The surface this nanobody covers is a patch of β-strands and neighboring loops on a bacterial DUF1508 domain-containing protein. It mixes aromatic and aliphatic side chains with polar and charged ones.

Target sequence: MSAKYEIFRSGHNSQYYFRLKAGNGEIILQSEGYQSKAGAQNGVGSVRQNSPYDHLYDRKTSSNGTPYFVLNATNGQIIGASQMYSSTSARDTGISSVKANGPTAPTVDLT

Starting nanobody: EVQLVESGGGLVQAGGSLRLSCVASGILVWFNEIAWYRQPPGNERDWVATITYRRIFYADSVKGRFTVSRDNAKNTLYLQMNSLEPEDTATYYCWDEIFEIWGQGTLVTVSS

Predicted starting complex, target first:
């Protein structure tokens, strides 16, 4: 398997989402909902542009103590969020995977 | 490890209220699109409500009676069900749209 963005539509609202899957099928970044497919496509484009730069990742801890991260655009908007990880090492591996795959992974339209 | 666990189901009289919980592991409740569904006995699963990062949506059949909320500190989603009717009897499930996973369900029985 190779890494990919998937664009998909919510089952019960009009919103479009993207997710970035690593080569092992793991979801390494997920989006908020967009009102249009073009919005989701623009969101993918933003991840491609911003994902190489370490300073755009916020390394966070959830309220129950589990690590995760968000990726920001340069204007401070969150453009993607991770899952919760079992360790900071796993979270940092997730960041490295987004840096490696984000710029170039192909997009699959599941809509 | 991604998981959703529902609880809070039980027997309640018509007109009564019940609050269901959906505790998430591995899923960011404040960010993900998470939905409540219900499956009446012998029937298909029906959509009830969805919470997203920015908005909440309800099925017409539950508007005004059911409210979705979340507690980010507990990484938990709630379904407050008021003015319950016998047709609300069902097993209630959480569903995460991104990870495409279901919880195990919690049974709600509304007696007349």
């Amino acid at each position: 398997m190779s890494a990919k963005y998937e664009i998909f539509r919510s089952g019960h609202n009009s919103q479009y989402y993207f997710r970035l899957k690593a080569g092992n099928g793991e979801i390494i970044l997920q989006s908020e909902g967009y009102q249009s497919k073009a919005g989701a496509q623009n969101g993918v484009g933003s991840v491609r542009q911003n994902s190489p730069y370490d300073h755009l990742y916020d390394r966070k801890t959830s309220s129950n103590g589990t690590p995760y991260f968000v990726l920001n655009a340069t204007n401070g908007q969150i453009i993607g969020a991770s899952q919760m990880y079992s360790s900071t090492s796993a979270r940092d591996t997730g960041i490295s995977s987004v840096k490696a795959n984000g710029p170039t992974a192909p997009t699959v339209d599941l809509t | 490890e991604v998981q959703l666990v529902e609880s809070g189901g039980g027997l309640v009289q018509a007109g009564g209220s019940l609050r269901l919980s959906c505790v998430a592991s591995g899923i960011l409740v404040w960010f993900n699109e998470i939905a409540w569904y219900r499956q009446p006995p012998g029937n298909e699963r029906d959509w009830v409500a969805t919470i997203t990062y920015r908005r909440i949506f309800y099925a017409d059949s539950v508007k005004g009676r059911f409210t979705v909320s979340r507690d980010n500190a507990k990484n938990t989603l709630y379904l407050q069900m008021n003015s319950l009717e016998p047709e609300d009897t069902a097993t209630y499930y959480c569903w995460d749209e991104i990870f495409e996973i279901w919880g195990q369900g919690t049974l709600v029985t509304v007696s007349s």

Residues are numbered sequentially along each chain, not by an antibody scheme. All structures and changes in binding here are predictions, and none is measured. Each mutant is built on the baseline, the best design up to that point, and compared with it. Replacements are always in the binder.

The first mutant, Y53→R in CDR2 with F99→W in CDR3, is predicted to bind better. Y53 rests against target E32, whereas arginine forms a salt bridge with it, a natural match for an acidic side chain. W99 keeps the phenylalanine's contacts with target I27 and Q83 but offers a broader ring. Either change could account for the gain, and both enter the baseline.

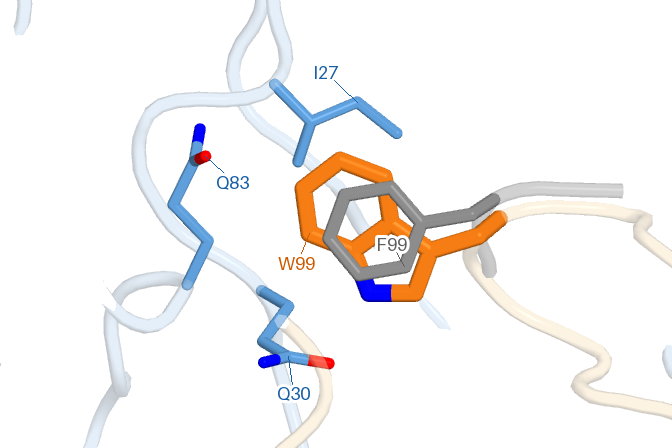
F99→W beside target I27, Q30 and Q83, with the old side chain in gray, the new one in orange and target residues in blue. Throughout, dashed lines are the polar contacts of just the one model drawn; the text follows the consensus of the predictions, so the two can differ.

F57→R in CDR2 with E97→D in CDR3 ranks about the same. F57 only grazes target N13 and Q15, while R57 hydrogen bonds to the backbone of target H12. D97 keeps the negative charge and the bond to the target's G11 backbone, and swaps packing on target S10 for a hydrogen bond. The added bonds bring no clear advantage, and the baseline stays.

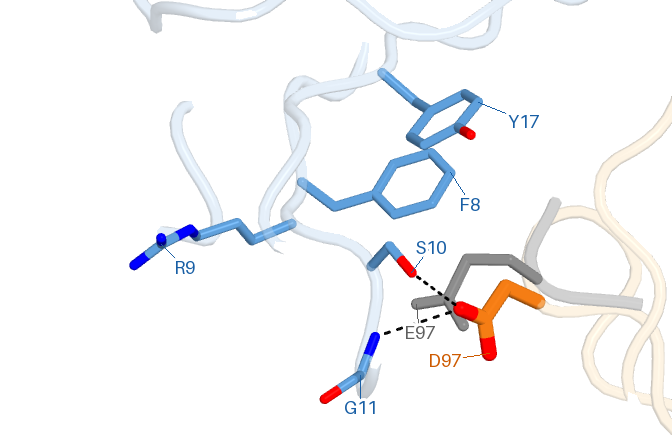
E97→D with target F8, S10, G11 and Y17.

I98→S in CDR3 is predicted to be harmless, though no improvement. Isoleucine packs against target F8, Y17, R19 and Q30. Serine keeps the Y17 contact and the backbone hydrogen bond to R19, and its hydroxyl bonds to Q30. That polar contact may make up for the lost packing. I98 is retained.

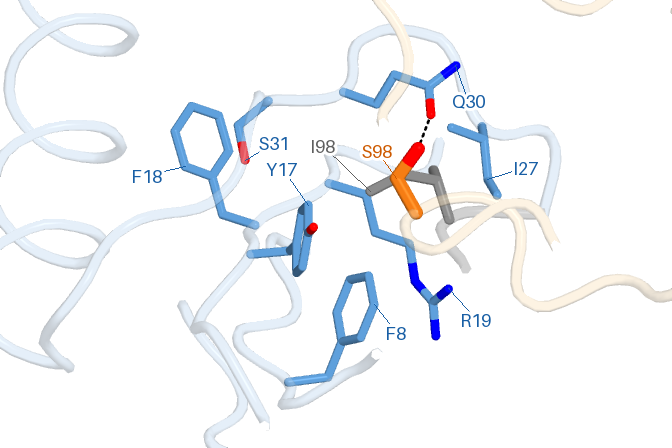
I98→S among target F8, Y17, R19 and Q30.

The combination of G26→R and E33→D in CDR1 with R54→K in CDR2 ranks higher. Glycine offers only a backbone hydrogen bond to target M84. Arginine preserves it and adds a salt bridge to target E26 and a hydrogen bond to target Q83. The shorter D33 still holds target Y17 but loses target N13, and K54 gives up a salt bridge to target E32. R26 looks like the source of the gain, although this mutant cannot separate the three replacements. All are carried forward.

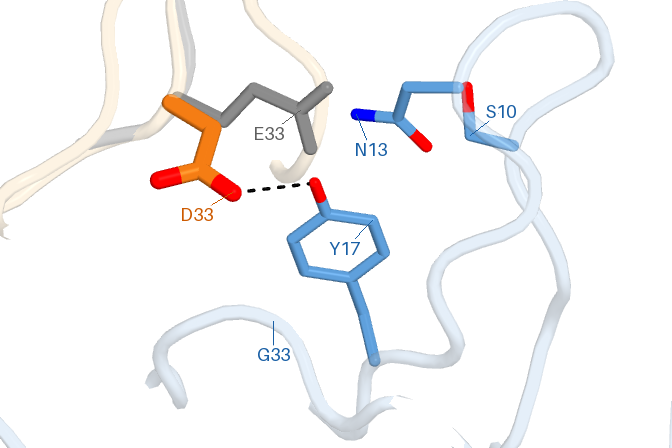
E33→D near target S10, N13 and Y17.

R26→P with I98→N is predicted to bind worse. Proline packs on target Q83 and M84 and keeps the backbone bond, but has no charge to offer target E26. N98 gains a hydrogen bond to the target's S31 backbone while losing the packing on target Y17 and I27. Either loss could matter, and neither replacement is kept.

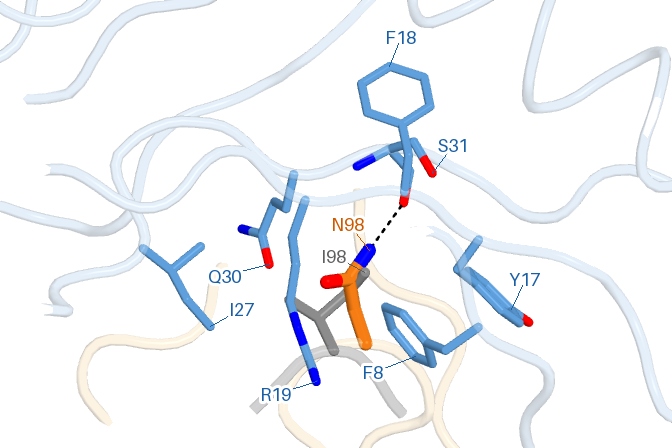
I98→N among target Y17, R19, I27, Q30 and S31.

L28→P in CDR1 is predicted to be helpful. Leucine lies against target Y68 and M84, while proline sits against target Q30, Q83 and M84. Binder W30 now reaches target A81, though it loses a hydrogen bond to Y68, and framework Y37 engages target H12. Proline restricts the backbone, so it may hold the loop in a shape that suits this surface. P28 joins the baseline.

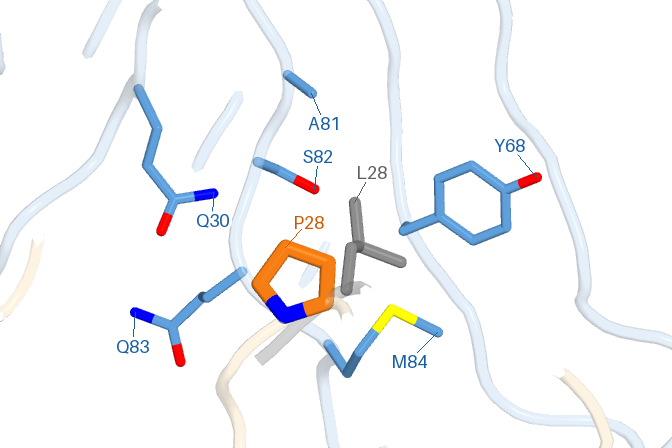
L28→P with target Q30, Y68, Q83 and M84.

N32→P, further along CDR1, ranks far lower. The asparagine hydrogen bonds to target Q30, which proline hardly reaches. Binder R26 also loses its salt bridge, and P28 moves from target Q30 and Q83 toward Y68. Proline here appears both to remove a polar contact and to distort the loop.

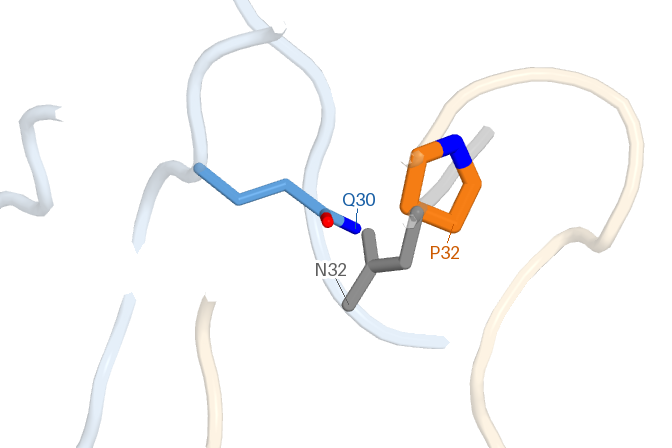
N32→P next to target Q30.

With F31→L in CDR1, the mutant is predicted to bind worse. The phenyl ring spreads across target Q30, S31, E32 and A81, whereas leucine touches only target Y68. Binder P28 and W30 shift as well. A broad, flat side chain seems to fill this site better than a smaller, branched one.

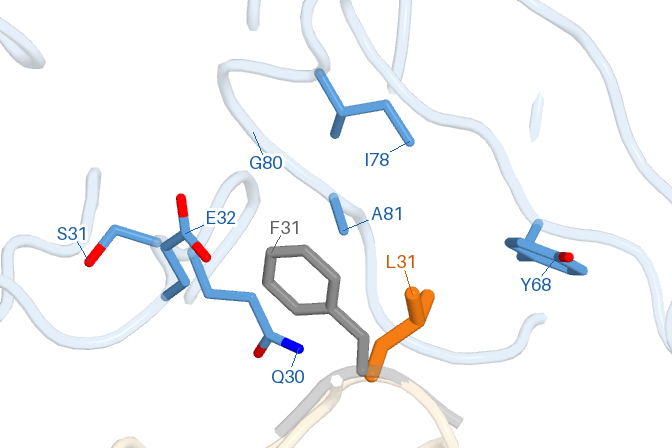
F31→L with target Q30, S31, E32, Y68 and A81.

R26→G together with E97→R is predicted to be very harmful. Glycine forfeits the side-chain bonds to target E26 and Q83. In this baseline E97 hydrogen bonds to target S10 and N13, while arginine merely packs against target F8, S10 and Y17. Both sites lose polar contacts, so the cost cannot be assigned to just one.

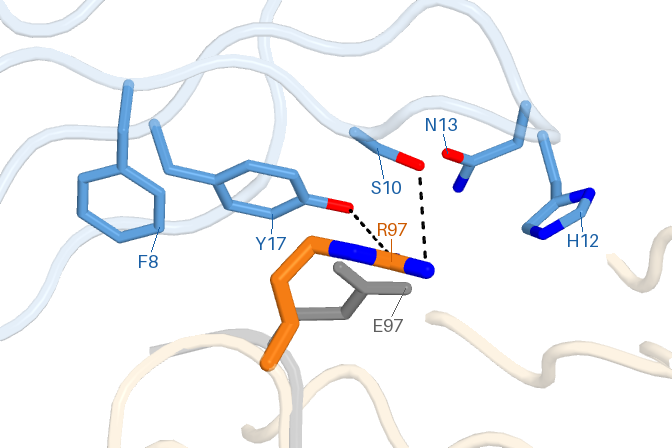
E97→R near target F8, S10, N13 and Y17.

The CDR1 replacement W30→V ranks lower. Tryptophan spans target Y68, V70 and A81, but valine reaches only Y68, and neighboring binder F31 loses touch with target Q30. Both side chains are hydrophobic, so the difference probably lies in how much of this patch they cover.

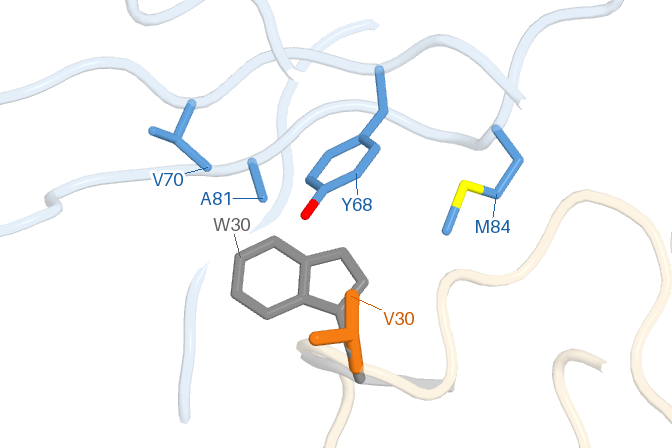
W30→V against target Y68, V70 and A81.

W99→I is predicted to bind worse. Isoleucine still packs on target I27, but it cannot supply the hydrogen bond that tryptophan makes to target Q30 in this baseline. Binder Y37 also lets go of target H12. The indole's combination of a large nonpolar face and a hydrogen bond donor seems useful here.

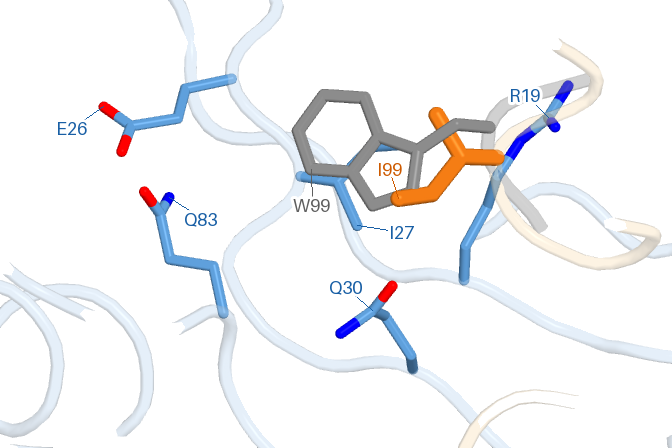
W99→I beside target I27, Q30 and Q83.

A mutant carrying R26→S, E97→Y and W99→L ranks lower. S26 keeps only the backbone bond to target M84. Y97 packs on target S10, G11 and Y17 and makes a backbone hydrogen bond with S10, but loses the bond to target N13. L99 makes little contact with target I27 or Q30. The outcome fits the earlier results at 26 and 99, and says little about tyrosine on its own.

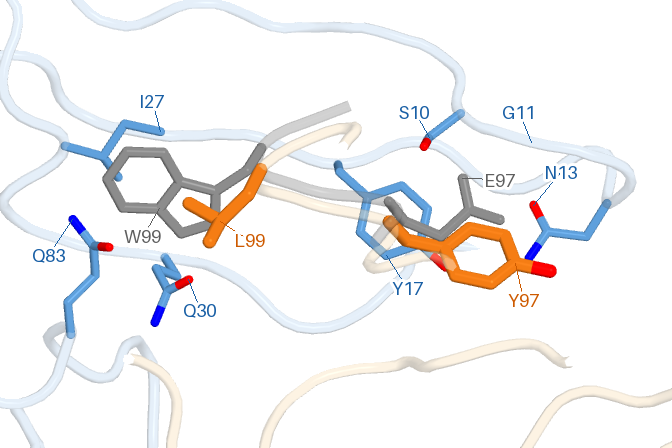
E97→Y and W99→L with target S10, G11, N13, Y17, I27 and Q30.

R26→L alone is predicted to be harmful. Leucine keeps the backbone bond to target M84 and packs against that residue, but the salt bridge to target E26 and the hydrogen bond to target Q83 disappear. Binder P28 and W30 lose packing too. This single replacement supports arginine at 26, probably for its charge and hydrogen bonding.

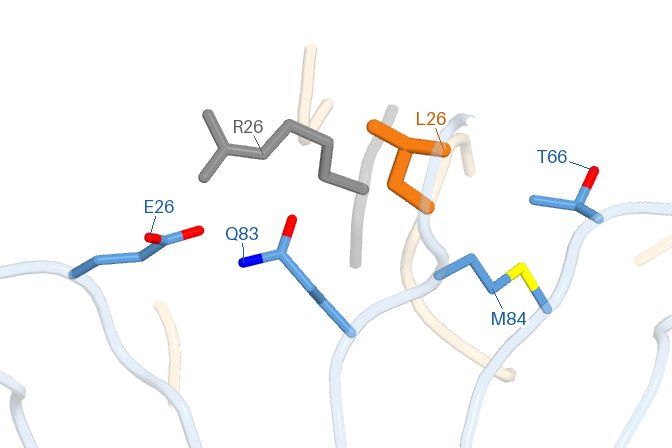
R26→L near target E26, Q83 and M84.

I27→M with F31→Y, both in CDR1, is predicted to bind worse. Binder position 27 only brushes target M84 with either side chain. Y31 keeps the phenylalanine's packing and adds hydrogen bonds to the target backbone at Q30 and E32, so the local contacts do not explain the decline. Binder P28 does lose target Q30 and Q83, and W30 loses target A81. The loop may settle less well, but which replacement is responsible is unclear.

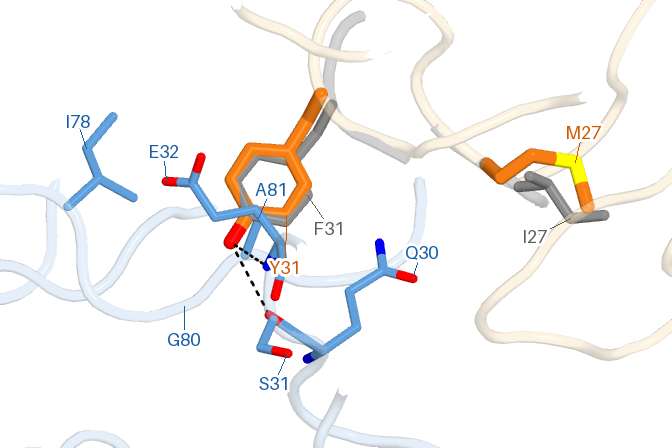
F31→Y and I27→M, with target Q30, S31, E32 and A81.

I98→L ranks far lower. Leucine retains the packing on target Y17 and Q30 and the backbone bond to target R19, and trades contact with target I27 for packing on R19. Over in CDR1, P28 loses target Q30 and Q83. These changes hardly explain so large a drop. Since serine was tolerated in an earlier baseline, leucine's shape may fit poorly, and hydrophobicity alone is a poor guide at this position.

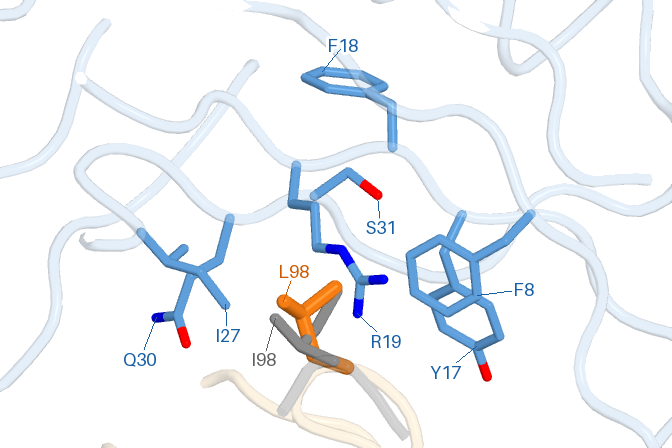
I98→L among target Y17, R19, I27 and Q30.

E97→R paired with I98→V is predicted to bind much worse. R97 leaves target S10, N13 and Y17 for contact with target F8 and a hydrogen bond to the target's R9 backbone. V98 keeps target I27, Q30 and the backbone bond to R19, but loses Y17. Both mutants containing R97 fall sharply, which casts suspicion on the charge reversal, although each carries another replacement.

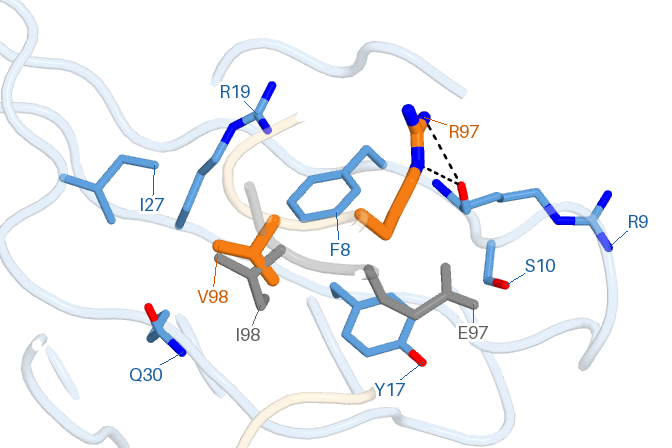
I98→V and E97→R with target F8, R9, S10, Y17, R19, I27 and Q30.

Combining R26→K with I98→L also ranks far lower. Lysine is positively charged, yet here it makes neither of arginine's bonds to target E26 and Q83, perhaps because it lacks the reach and spread of the guanidinium group. L98 packs on target F8, Y17, R19 and Q30 but again misses target I27. Leucine alone already produces a large drop, so lysine's share is uncertain.

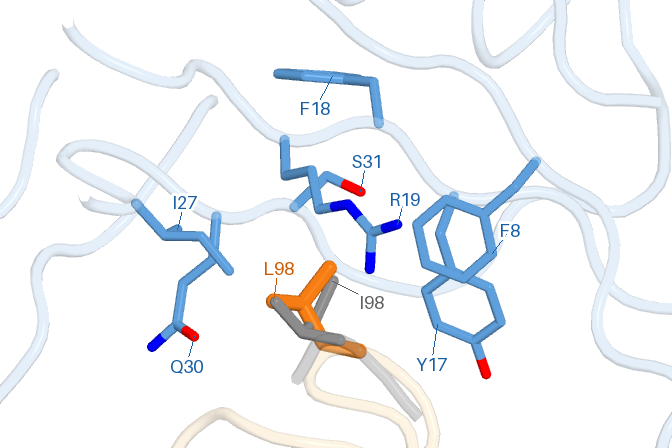
I98→L with target F8, Y17, R19, I27 and Q30.

R26→K with I98→V is predicted to bind worse. K26 again keeps only the backbone bond to target M84. V98 touches target Y17, R19 and Q30 but not I27, and binder E100 loses its packing on target F8. The decline is smaller than with K26 and L98, suggesting that valine, β-branched like isoleucine, is less disruptive than leucine. The baseline is unchanged.

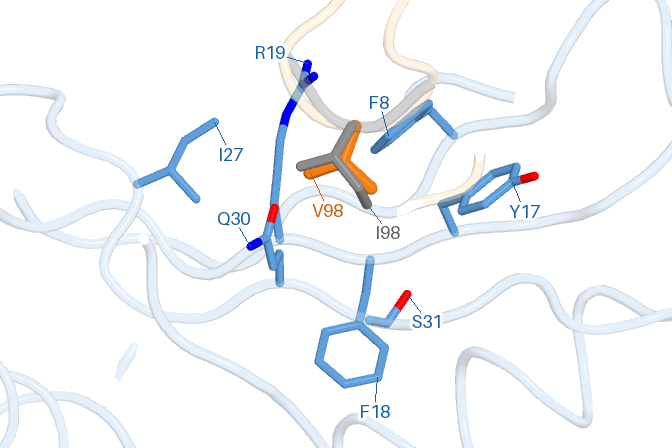
I98→V among target F8, Y17, R19, I27 and Q30.

The best design overall is the baseline established by L28→P, which also carries G26→R, E33→D, Y53→R, R54→K and F99→W. It is predicted to bind far better than the starting nanobody, and its modelled interface is a confident one.

Final nanobody: EVQLVESGGGLVQAGGSLRLSCVASRIPVWFNDIAWYRQPPGNERDWVATITRKRIFYADSVKGRFTVSRDNAKNTLYLQMNSLEPEDTATYYCWDEIWEIWGQGTLVTVSS

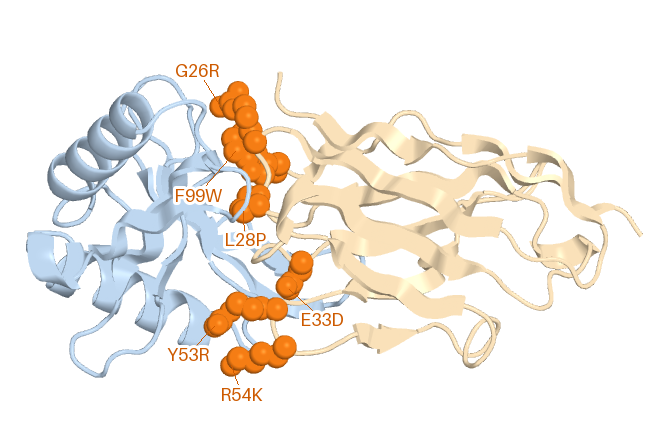
The final complex, with the target in pale blue, the binder in pale orange and the side chains that differ from the start as orange spheres.

The predictions favor a binder that grips this target mainly through CDR1 and CDR3. In CDR1, they favor arginine at 26 to reach target E26 and Q83, and proline at 28 against target Q30, Q83 and M84. Large aromatics suit the next sites, with W30 over target Y68, V70 and A81 and F31 across target Q30 to E32. N32 supplies a hydrogen bond to target Q30. Binder D33 on target Y17 and R53 on target E32 belong to higher-ranking combinations, though neither is tested alone.

In CDR3, the predictions favor an acidic residue at 97 near target S10 and N13, isoleucine at 98 with its backbone bonded to target R19, and tryptophan at 99 for target I27 and Q30. Serine at 98 is tolerated in an early baseline. Binder E100 pairs with target R19, and Y37, W95 and W102 pack on target H12, but these positions are never varied.

The predictions argue most strongly against proline at 32, leucine at 98 and, with less certainty, arginine at 97. They also disfavor giving up R26 or exchanging the aromatics at 30, 31 and 99 for smaller aliphatic side chains. Added hydrogen bonds do not by themselves ensure a better rank, and many lower-ranking mutants loosen the packing of binder P28 and W30, so a replacement is best judged by its effect on the whole interface.